# A minibinder for a Tevenvirinae Nudix hydrolase domain

An isoleucine lies on an exposed strand of this target, a Nudix hydrolase domain-containing protein from Tevenvirinae, with acidic and aromatic residues nearby. A 65-residue helical minibinder is modeled against that surface. All structures and effects described here come from computation, not experiment.

Target sequence: MEHSAGIIFYNKKTQKVLLAHATETPYWGIPKGHIDPGEDAIAAAIRETKEEIGFDVHSYDLIDFGVKYYIPKKDLHIFIYNGSELPIASECVCTAWFYKDERKVFEMDRFEWVSVSDIPKYCNPSMSNLIASFF

Starting binder: MDIIEIVAAYLAQLNPRERRQFLRRNRRALERLIDDAFERNPDDPEARAAADALMEEYYRYFRRR

Backbone model:
């Protein structure tokens, strides 16, 4: 069983959720990643968000919704962000990268605020259903 | 929909044990959410109703037990 943590960013004025595009794939998702040994879920969610969208989150701005089923053999600890400052999509930047054929590939390369009703057009069914469960 | 409405709707779907765990886990964040709803959106009746409902659940578990 793999354990990950992630943060939903929601703009109540526009009813949109922030999504990041996984480089060289068709898929978008919320910022999320594996919980490291010795790391709690909230720390992982904050670290992954900084790495994947370049946005600093304080723990007091998070509401903890606990562990949710995501896909077989993988669950996801979900937080919803309730801070006063929201990420600006054009200012998001991913600093996490890996080598692919001897070149650096950043994990995320695009960022968009997407209406809750449009999420299925961006995300796979598992991610879409997970996000929709809160709205 | 305000985040306080999302939280209130979520709590309504939980059984008593799950509700207690959620409230305990989020005590400070919920106090902030309630306070912000009353201070920033006093004229939004749906957000106000959600804040009232959440405050009643909070006091049920933390001040009347």
């Amino acid at each position: 069983m793999e354990h990950s943590a992630g943060i939903i960013f929601y703009n109540k004025k526009t009813q949109k959720v922030l999504l990041a595009h996984a480089t060289e794939t068709p898929y978008w998702g919320i910022p999320k990643g594996h919980i490291d040994p010795g790391e709690d879920a909230i720390a992982a969610a904050i670290r992954e968000t900084k790495e994947e969208i370049g946005f600093d989150v304080h723990s007091y701005d998070l509401i903890d919704f606990g562990v949710k089923y995501y896909i077989p053999k993988k669950d996801l600890h979900i937080f919803i962000y309730n801070g006063s400052e929201l990420p600006i999509a054009s200012e998001c930047v991913c600093t996490a990268w890996f080598y692919k054929d001897e070149r650096k590939v950043f994990e995320m390369d695009r960022f968009e605020w997407v209406s809750v009703s449009d999420i299925p057009k961006y995300c796979n069914p598992s991610m879409s259903n997970l996000i929709a469960s809160f709205f | 929909m305000d985040i306080i409405e999302i939280v209130a709707a979520y709590l309504a779907q939980l059984n008593p044990r799950e509700r207690r765990q959620f409230l305990r886990r989020n005590r400070r964040a919920l106090e902030r959410l309630i306070d912000d709803a009353f201070e920033r959106n006093p004229d939004d009746p749906e957000a106000r109703a959600a804040a009232d409902a959440l405050m009643e659940e909070y006091y049920r578990y933390f001040r009347r037990r």

A script chooses the swaps, and each mutant is built on and compared with the current lead, the best design up to that point.

## The strand around target Ile63

Binder Phe22 goes to Tyr and Arg32 to Glu. In helix 2, Phe22 rests on target Ile63 and Phe65, while Arg32 lies against target Tyr60, hydrogen-bonds to its backbone and pairs with Asp61. Modeling suggests that these swaps greatly loosen binding, and no reliable pose emerges. A hydroxyl on a greasy patch and an acid facing Asp61 are both plausible causes.

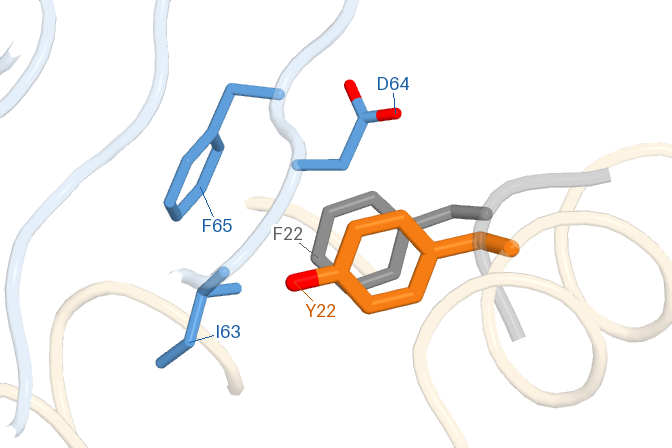
Phe22 to Tyr beside target Ile63, Asp64 and Phe65, with the old side chain gray, the new one orange and target residues blue. Throughout, dashed lines are the polar contacts of just the one model drawn; some don't hold up in repeat predictions, and the text doesn't count them.

Binder Met1 goes to His and Arg25 to Ala. The backbone of Met1 hydrogen-bonds to target Tyr10; Arg25 lies against target Asp64, forming a salt bridge and a bond to its backbone. The result is likely a poorer binder than the current lead. His1 keeps the backbone bond, but Ala25 makes no lasting contact, so losing the hold on Asp64 is the likelier cause.

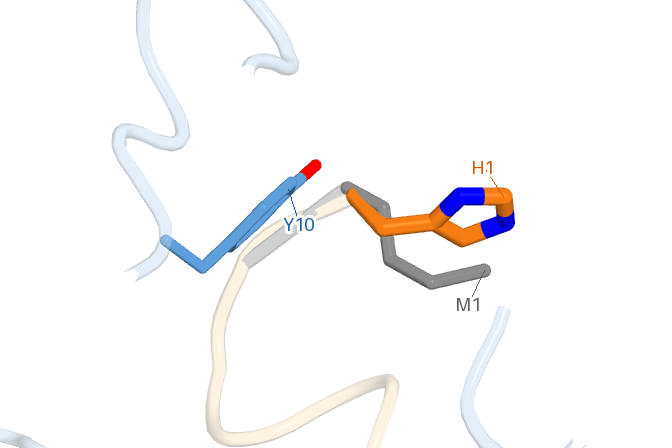
Met1 to His beside target Tyr10.

Binder Ala9 goes to Lys and Ala29 to Val. Ala9, in helix 1, has no stable contact, and Ala29 only grazes target Leu62 and Ile63. This mutant is predicted to bind more tightly and becomes the current lead. Lys9 hydrogen-bonds to the backbone of the target's C-terminal Phe135, and Val29 settles onto Leu62 and Ile63. Either the added polar bond or the fuller hydrophobic packing could account for the gain.

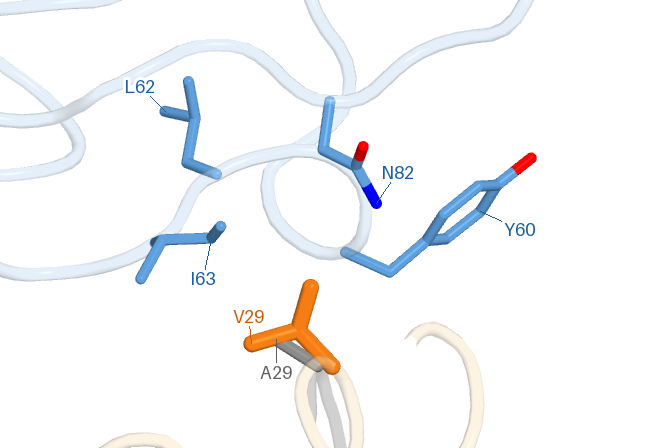
Ala29 to Val among target Tyr60, Leu62, Ile63 and Asn82.

Binder Asp2 goes to Tyr and Phe22 to Trp. Asp2 forms a salt bridge with target Lys12, and Phe22 covers target Ile63 and Phe65. Predicted binding strength is far below the current lead's. Tyr2 touches Lys12 without the charge pairing. Trp22 keeps the packing and bonds to the target Asp64 backbone, but binder Arg25 loses its bond there, Asn26 leaves target Ile63 and Val29 leaves Leu62. The larger ring may push helix 2 out of place.

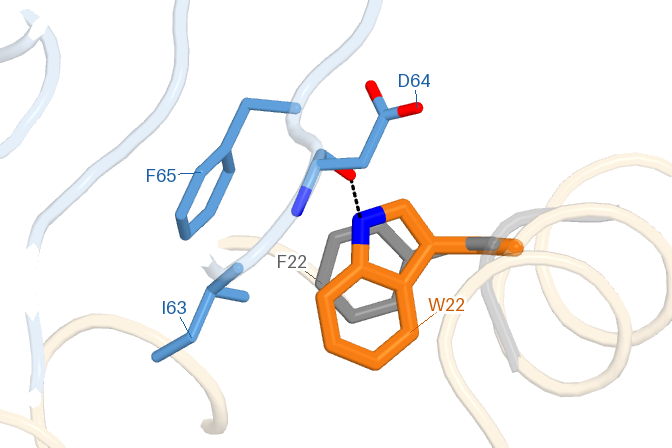
Phe22 to Trp beside target Ile63, Asp64 and Phe65.

Binder Asn26 goes to Ile and Leu33 to Gln. Asn26 sits against target Ile63 and Asp64 and hydrogen-bonds to the Asp64 backbone; Leu33 brushes target Ile63 and Asn82. The mutant looks like a much worse binder in the model, with no dependable pose. Isoleucine cannot replace the amide's bond to the strand, and glutamine may also unsettle the helix's hydrophobic face.

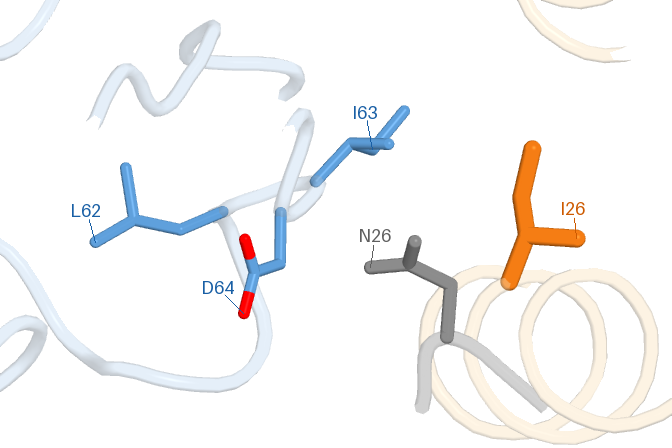
Asn26 to Ile beside target Leu62, Ile63 and Asp64.

## Charged contacts around the rim

Binder Lys9 goes to Arg and Arg25 to Val. Lys9 bonds to the target Phe135 backbone, and Arg25 holds target Asp64. In silico, affinity is on par with the current lead, which stays. Arg9 makes the same bond, while Val25 gives up the polar interactions but still touches Asp64. Since Ala25 did not, contact there may matter more than charge, though the accompanying swaps cloud the comparison.

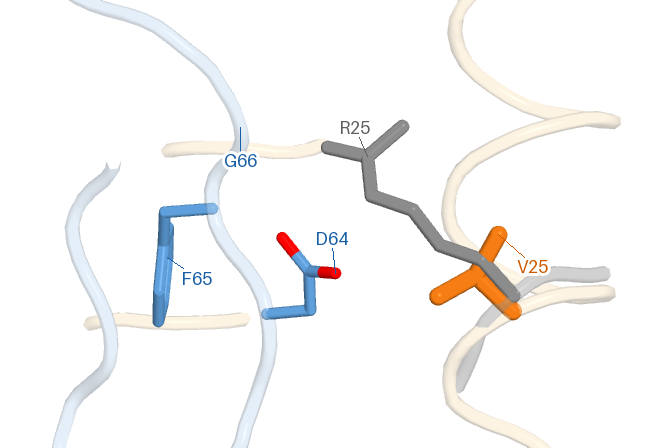
Arg25 to Val beside target Asp64, Phe65 and Gly66.

Binder Arg32 goes to Gln and Asp52 to Arg. In the current lead, Arg32 lies on target Tyr60 and bonds to its backbone; Asp52, in helix 3, has no persistent contact. The modeled complex suggests essentially unchanged binding, and neither swap is kept. Gln32 only skims Tyr60 and Arg52 engages nothing, so the Arg32 contacts appear dispensable.

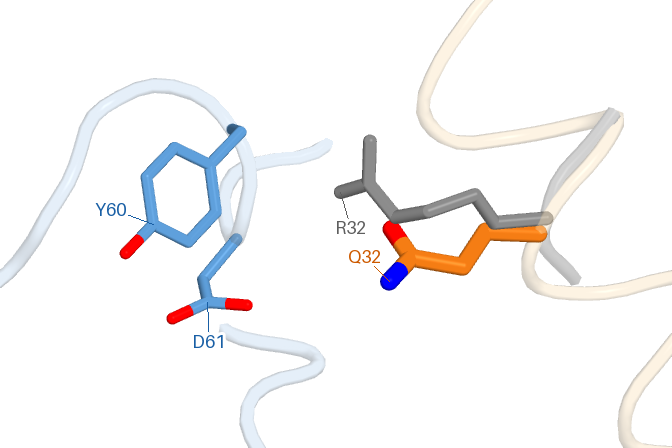
Arg32 to Gln near target Tyr60 and Asp61.

## The hydrophobic faces of helices 1 and 2

Binder Asp2 and Val29 both go to Trp. Asp2 pairs with target Lys12, and Val29 fits against target Leu62 and Ile63. The result is likely a far poorer binder, and the model cannot place it reliably. Tryptophan may be too bulky for the space valine fills, and the Lys12 charge pairing is also sacrificed.

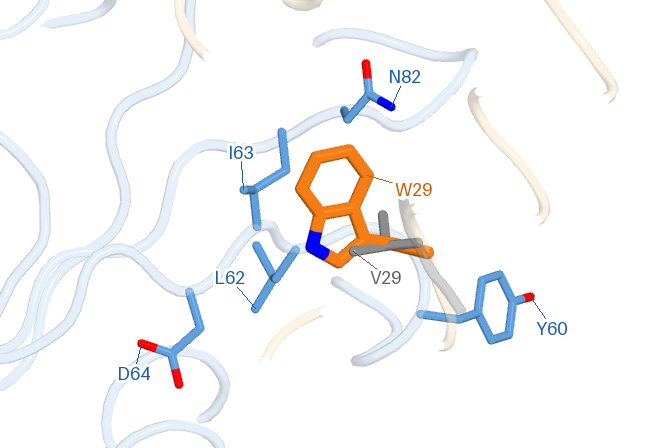
Val29 to Trp among target Tyr60, Leu62, Ile63, Asp64 and Asn82.

Binder Ile3 goes to Lys and Ile6 to Pro. Ile3 lightly touches target Tyr10, Ile63, Tyr81 and Asn82, while Ile6 nestles among target Tyr10, Phe134 and Phe135. This mutant is predicted to bind much more loosely and has no settled pose. Proline probably distorts helix 1 at the aromatic cluster, and lysine brings charge to a largely nonpolar surface.

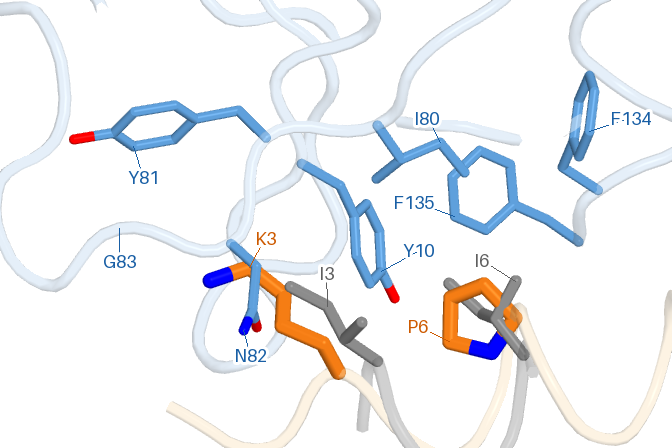
Ile6 to Pro and Ile3 to Lys near target Tyr10, Ile80, Tyr81, Asn82, Phe134 and Phe135.

Binder Ile3 goes to Asp and Arg32 to Tyr. Ile3 makes those same glancing contacts, and Arg32 meets target Tyr60. Computed binding strength falls far below the current lead's, without a credible pose. Position 32 tolerated glutamine, so suspicion falls on burying a charge at position 3, although the tyrosine ring could also interfere.

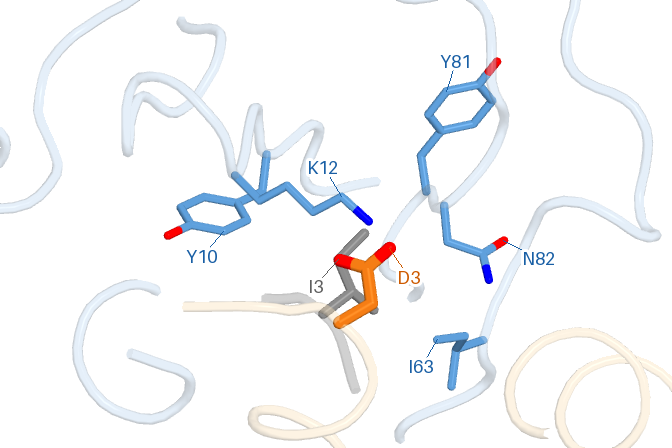
Ile3 to Asp near target Tyr10, Lys12, Ile63, Tyr81 and Asn82.

Binder Phe22 goes to Met and Asn26 to Phe. Together the original residues cover target Ile63, Asp64 and Phe65, with Asn26 bonding to the strand's backbone. The mutant looks like a much weaker binder in the prediction, which finds no convincing arrangement. Moving the ring one helical turn along removes a hydrogen-bonding amide and probably crowds the strand.

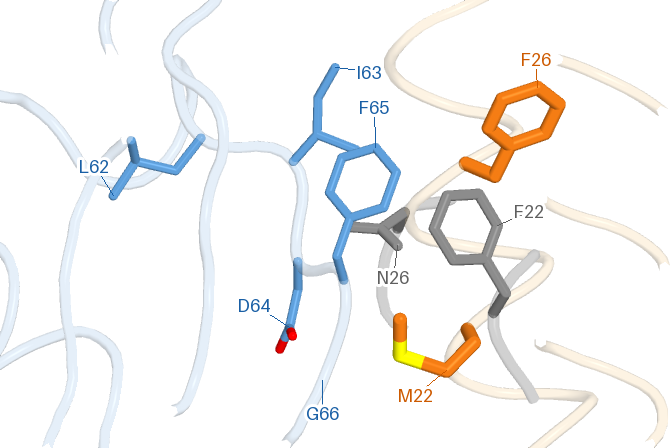
Asn26 to Phe and Phe22 to Met, laid onto the earlier design's pose beside target Leu62 through Gly66.

Binder Phe22 goes to Gln and Val29 to Ile. Phe22 rests on target Ile63 and Phe65, and Val29 on target Leu62 and Ile63. In silico, affinity declines sharply. Ile29 keeps its packing and also reaches target Asp61. Gln22 abandons the hydrophobic contacts and bonds to the target Asp64 backbone, which binder Arg25 releases. Losing the ring is the more plausible cause.

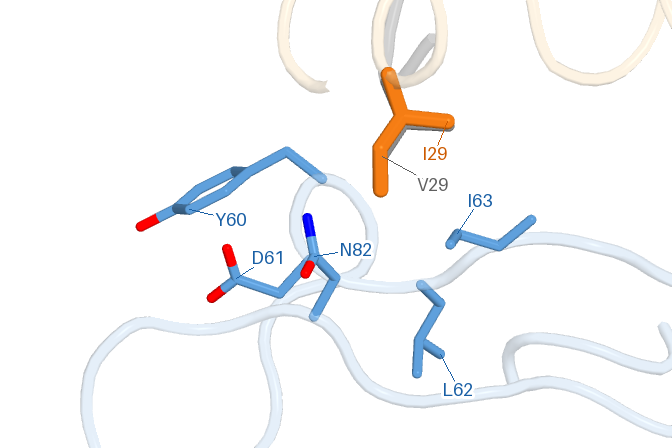
Val29 to Ile among target Tyr60, Asp61, Leu62, Ile63 and Asn82.

Binder Phe22 goes to Tyr and Asn26 to Ser, changing the ring on target Ile63 and Phe65 and the amide on the Asp64 backbone. Modeling suggests far looser binding, with no trustworthy pose. Serine may be too short to reach the strand. Both mutants containing Tyr22 fare badly, which also casts suspicion on its hydroxyl.

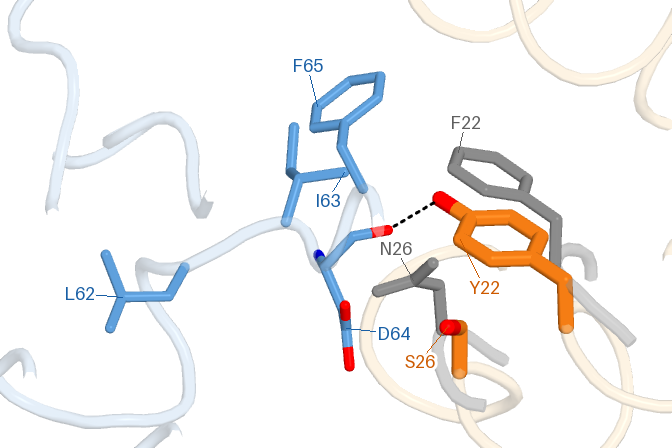
Phe22 to Tyr and Asn26 to Ser beside target Leu62, Ile63, Asp64 and Phe65.

## Helix 3 and the tail

Binder Glu56 goes to Ala in helix 3, and Arg63 to Gly in the tail. Neither original residue has a lasting target contact. The result is likely a better binder and becomes the current lead. The new residues make no stable contact either, so the interface does not explain the gain.

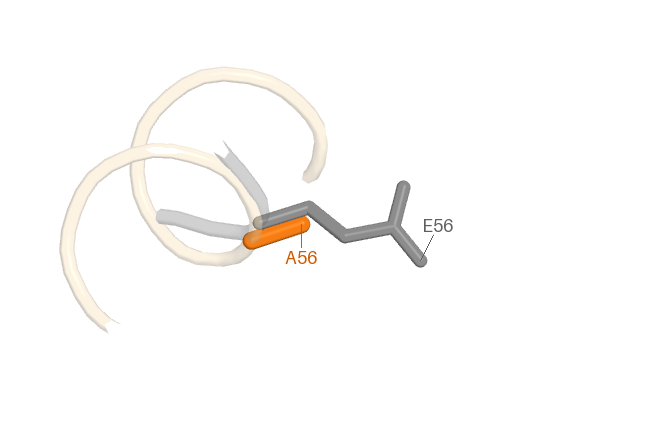
Glu56 to Ala, with no target residue close enough to draw.

## The site at target Phe65 and Lys68

Binder Tyr10 goes to Phe and Leu33 to Ile. Binder Tyr10 lies against target Phe65 and Lys68, hydrogen-bonding to the backbone of the first and to the second; Leu33 grazes target Ile63 and Asn82. This mutant is predicted to bind more loosely than the current lead. Phe10 contacts target Phe65 and Phe134, Ile33 sits more firmly on Ile63 and Asn82, and binder Ile3 gains contact with Ile63. The added packing apparently cannot make up for the lost hydrogen bonds.

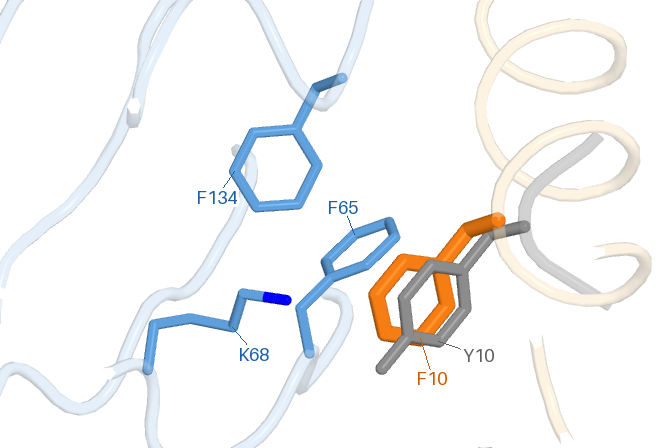
Tyr10 to Phe near target Phe65, Lys68 and Phe134.

Binder Tyr10 goes to His and Phe38 to Leu. Tyr10 engages target Phe65 and Lys68 as before, while Phe38, in helix 2, has no regular target contact. Predicted binding strength is higher, and this mutant becomes the current lead. His10 lies on Phe65 and keeps a hydrogen bond to Lys68, though not to the Phe65 backbone. Binder Val7 gains contact with target Ile63 as Phe22 loses it. A polar ring seems to suit this site, but Leu38, though away from the target, may contribute.

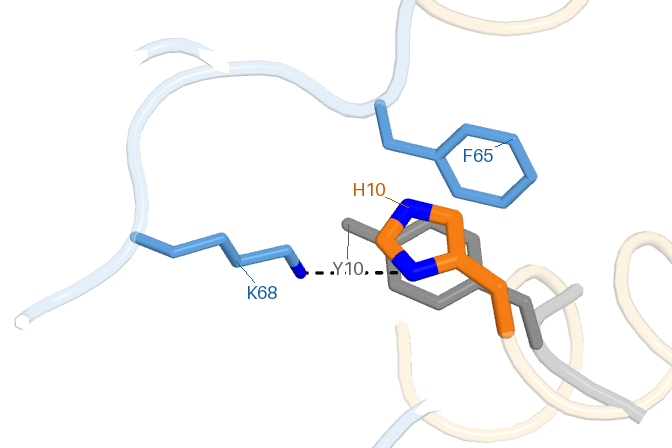
Tyr10 to His beside target Phe65 and Lys68.

## The assembled interface

The best design carries Ala9 to Lys, Tyr10 to His, Ala29 to Val, Phe38 to Leu, Glu56 to Ala and Arg63 to Gly. It has a well-defined modeled interface and is predicted to bind far better than the starting design.

Final binder: MDIIEIVAKHLAQLNPRERRQFLRRNRRVLERLIDDALERNPDDPEARAAADALMAEYYRYFGRR

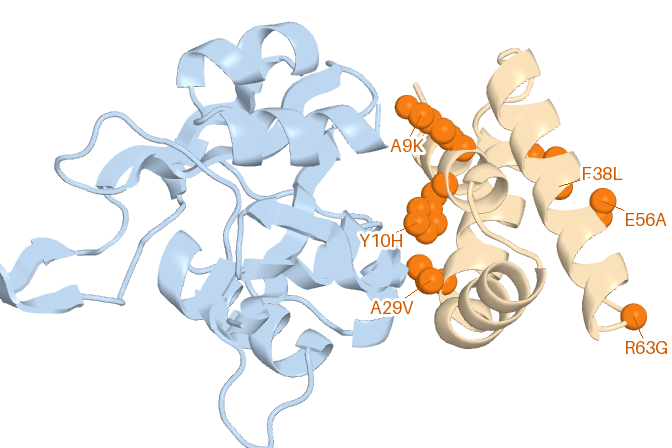
The final complex, with the target pale blue, the binder pale orange and side chains that differ from the start as orange spheres.

## What the target wants

The predictions favor close-fitting hydrophobic side chains: binder Ile6 among target Tyr10, Phe134 and Phe135, Val7 on Ile63, Phe22 on Phe65, and Val29 on Leu62 and Ile63. Around these, they favor Asn26 bonding to the target Asp64 backbone, a polar ring at position 10 that reaches target Lys68, Lys or Arg at position 9 for the Phe135 backbone, and Asp2 opposite target Lys12. Binder positions 25 and 32 seem more flexible, accepting Val and Gln respectively.

The predictions disfavor replacing binder Phe22, Asn26 or Asp2, charge at position 3, proline at 6, Phe at 10, Ala at 25, Trp at 29, and Glu or Tyr at 32. Every mutant pairs two swaps, so each of these preferences remains an inference.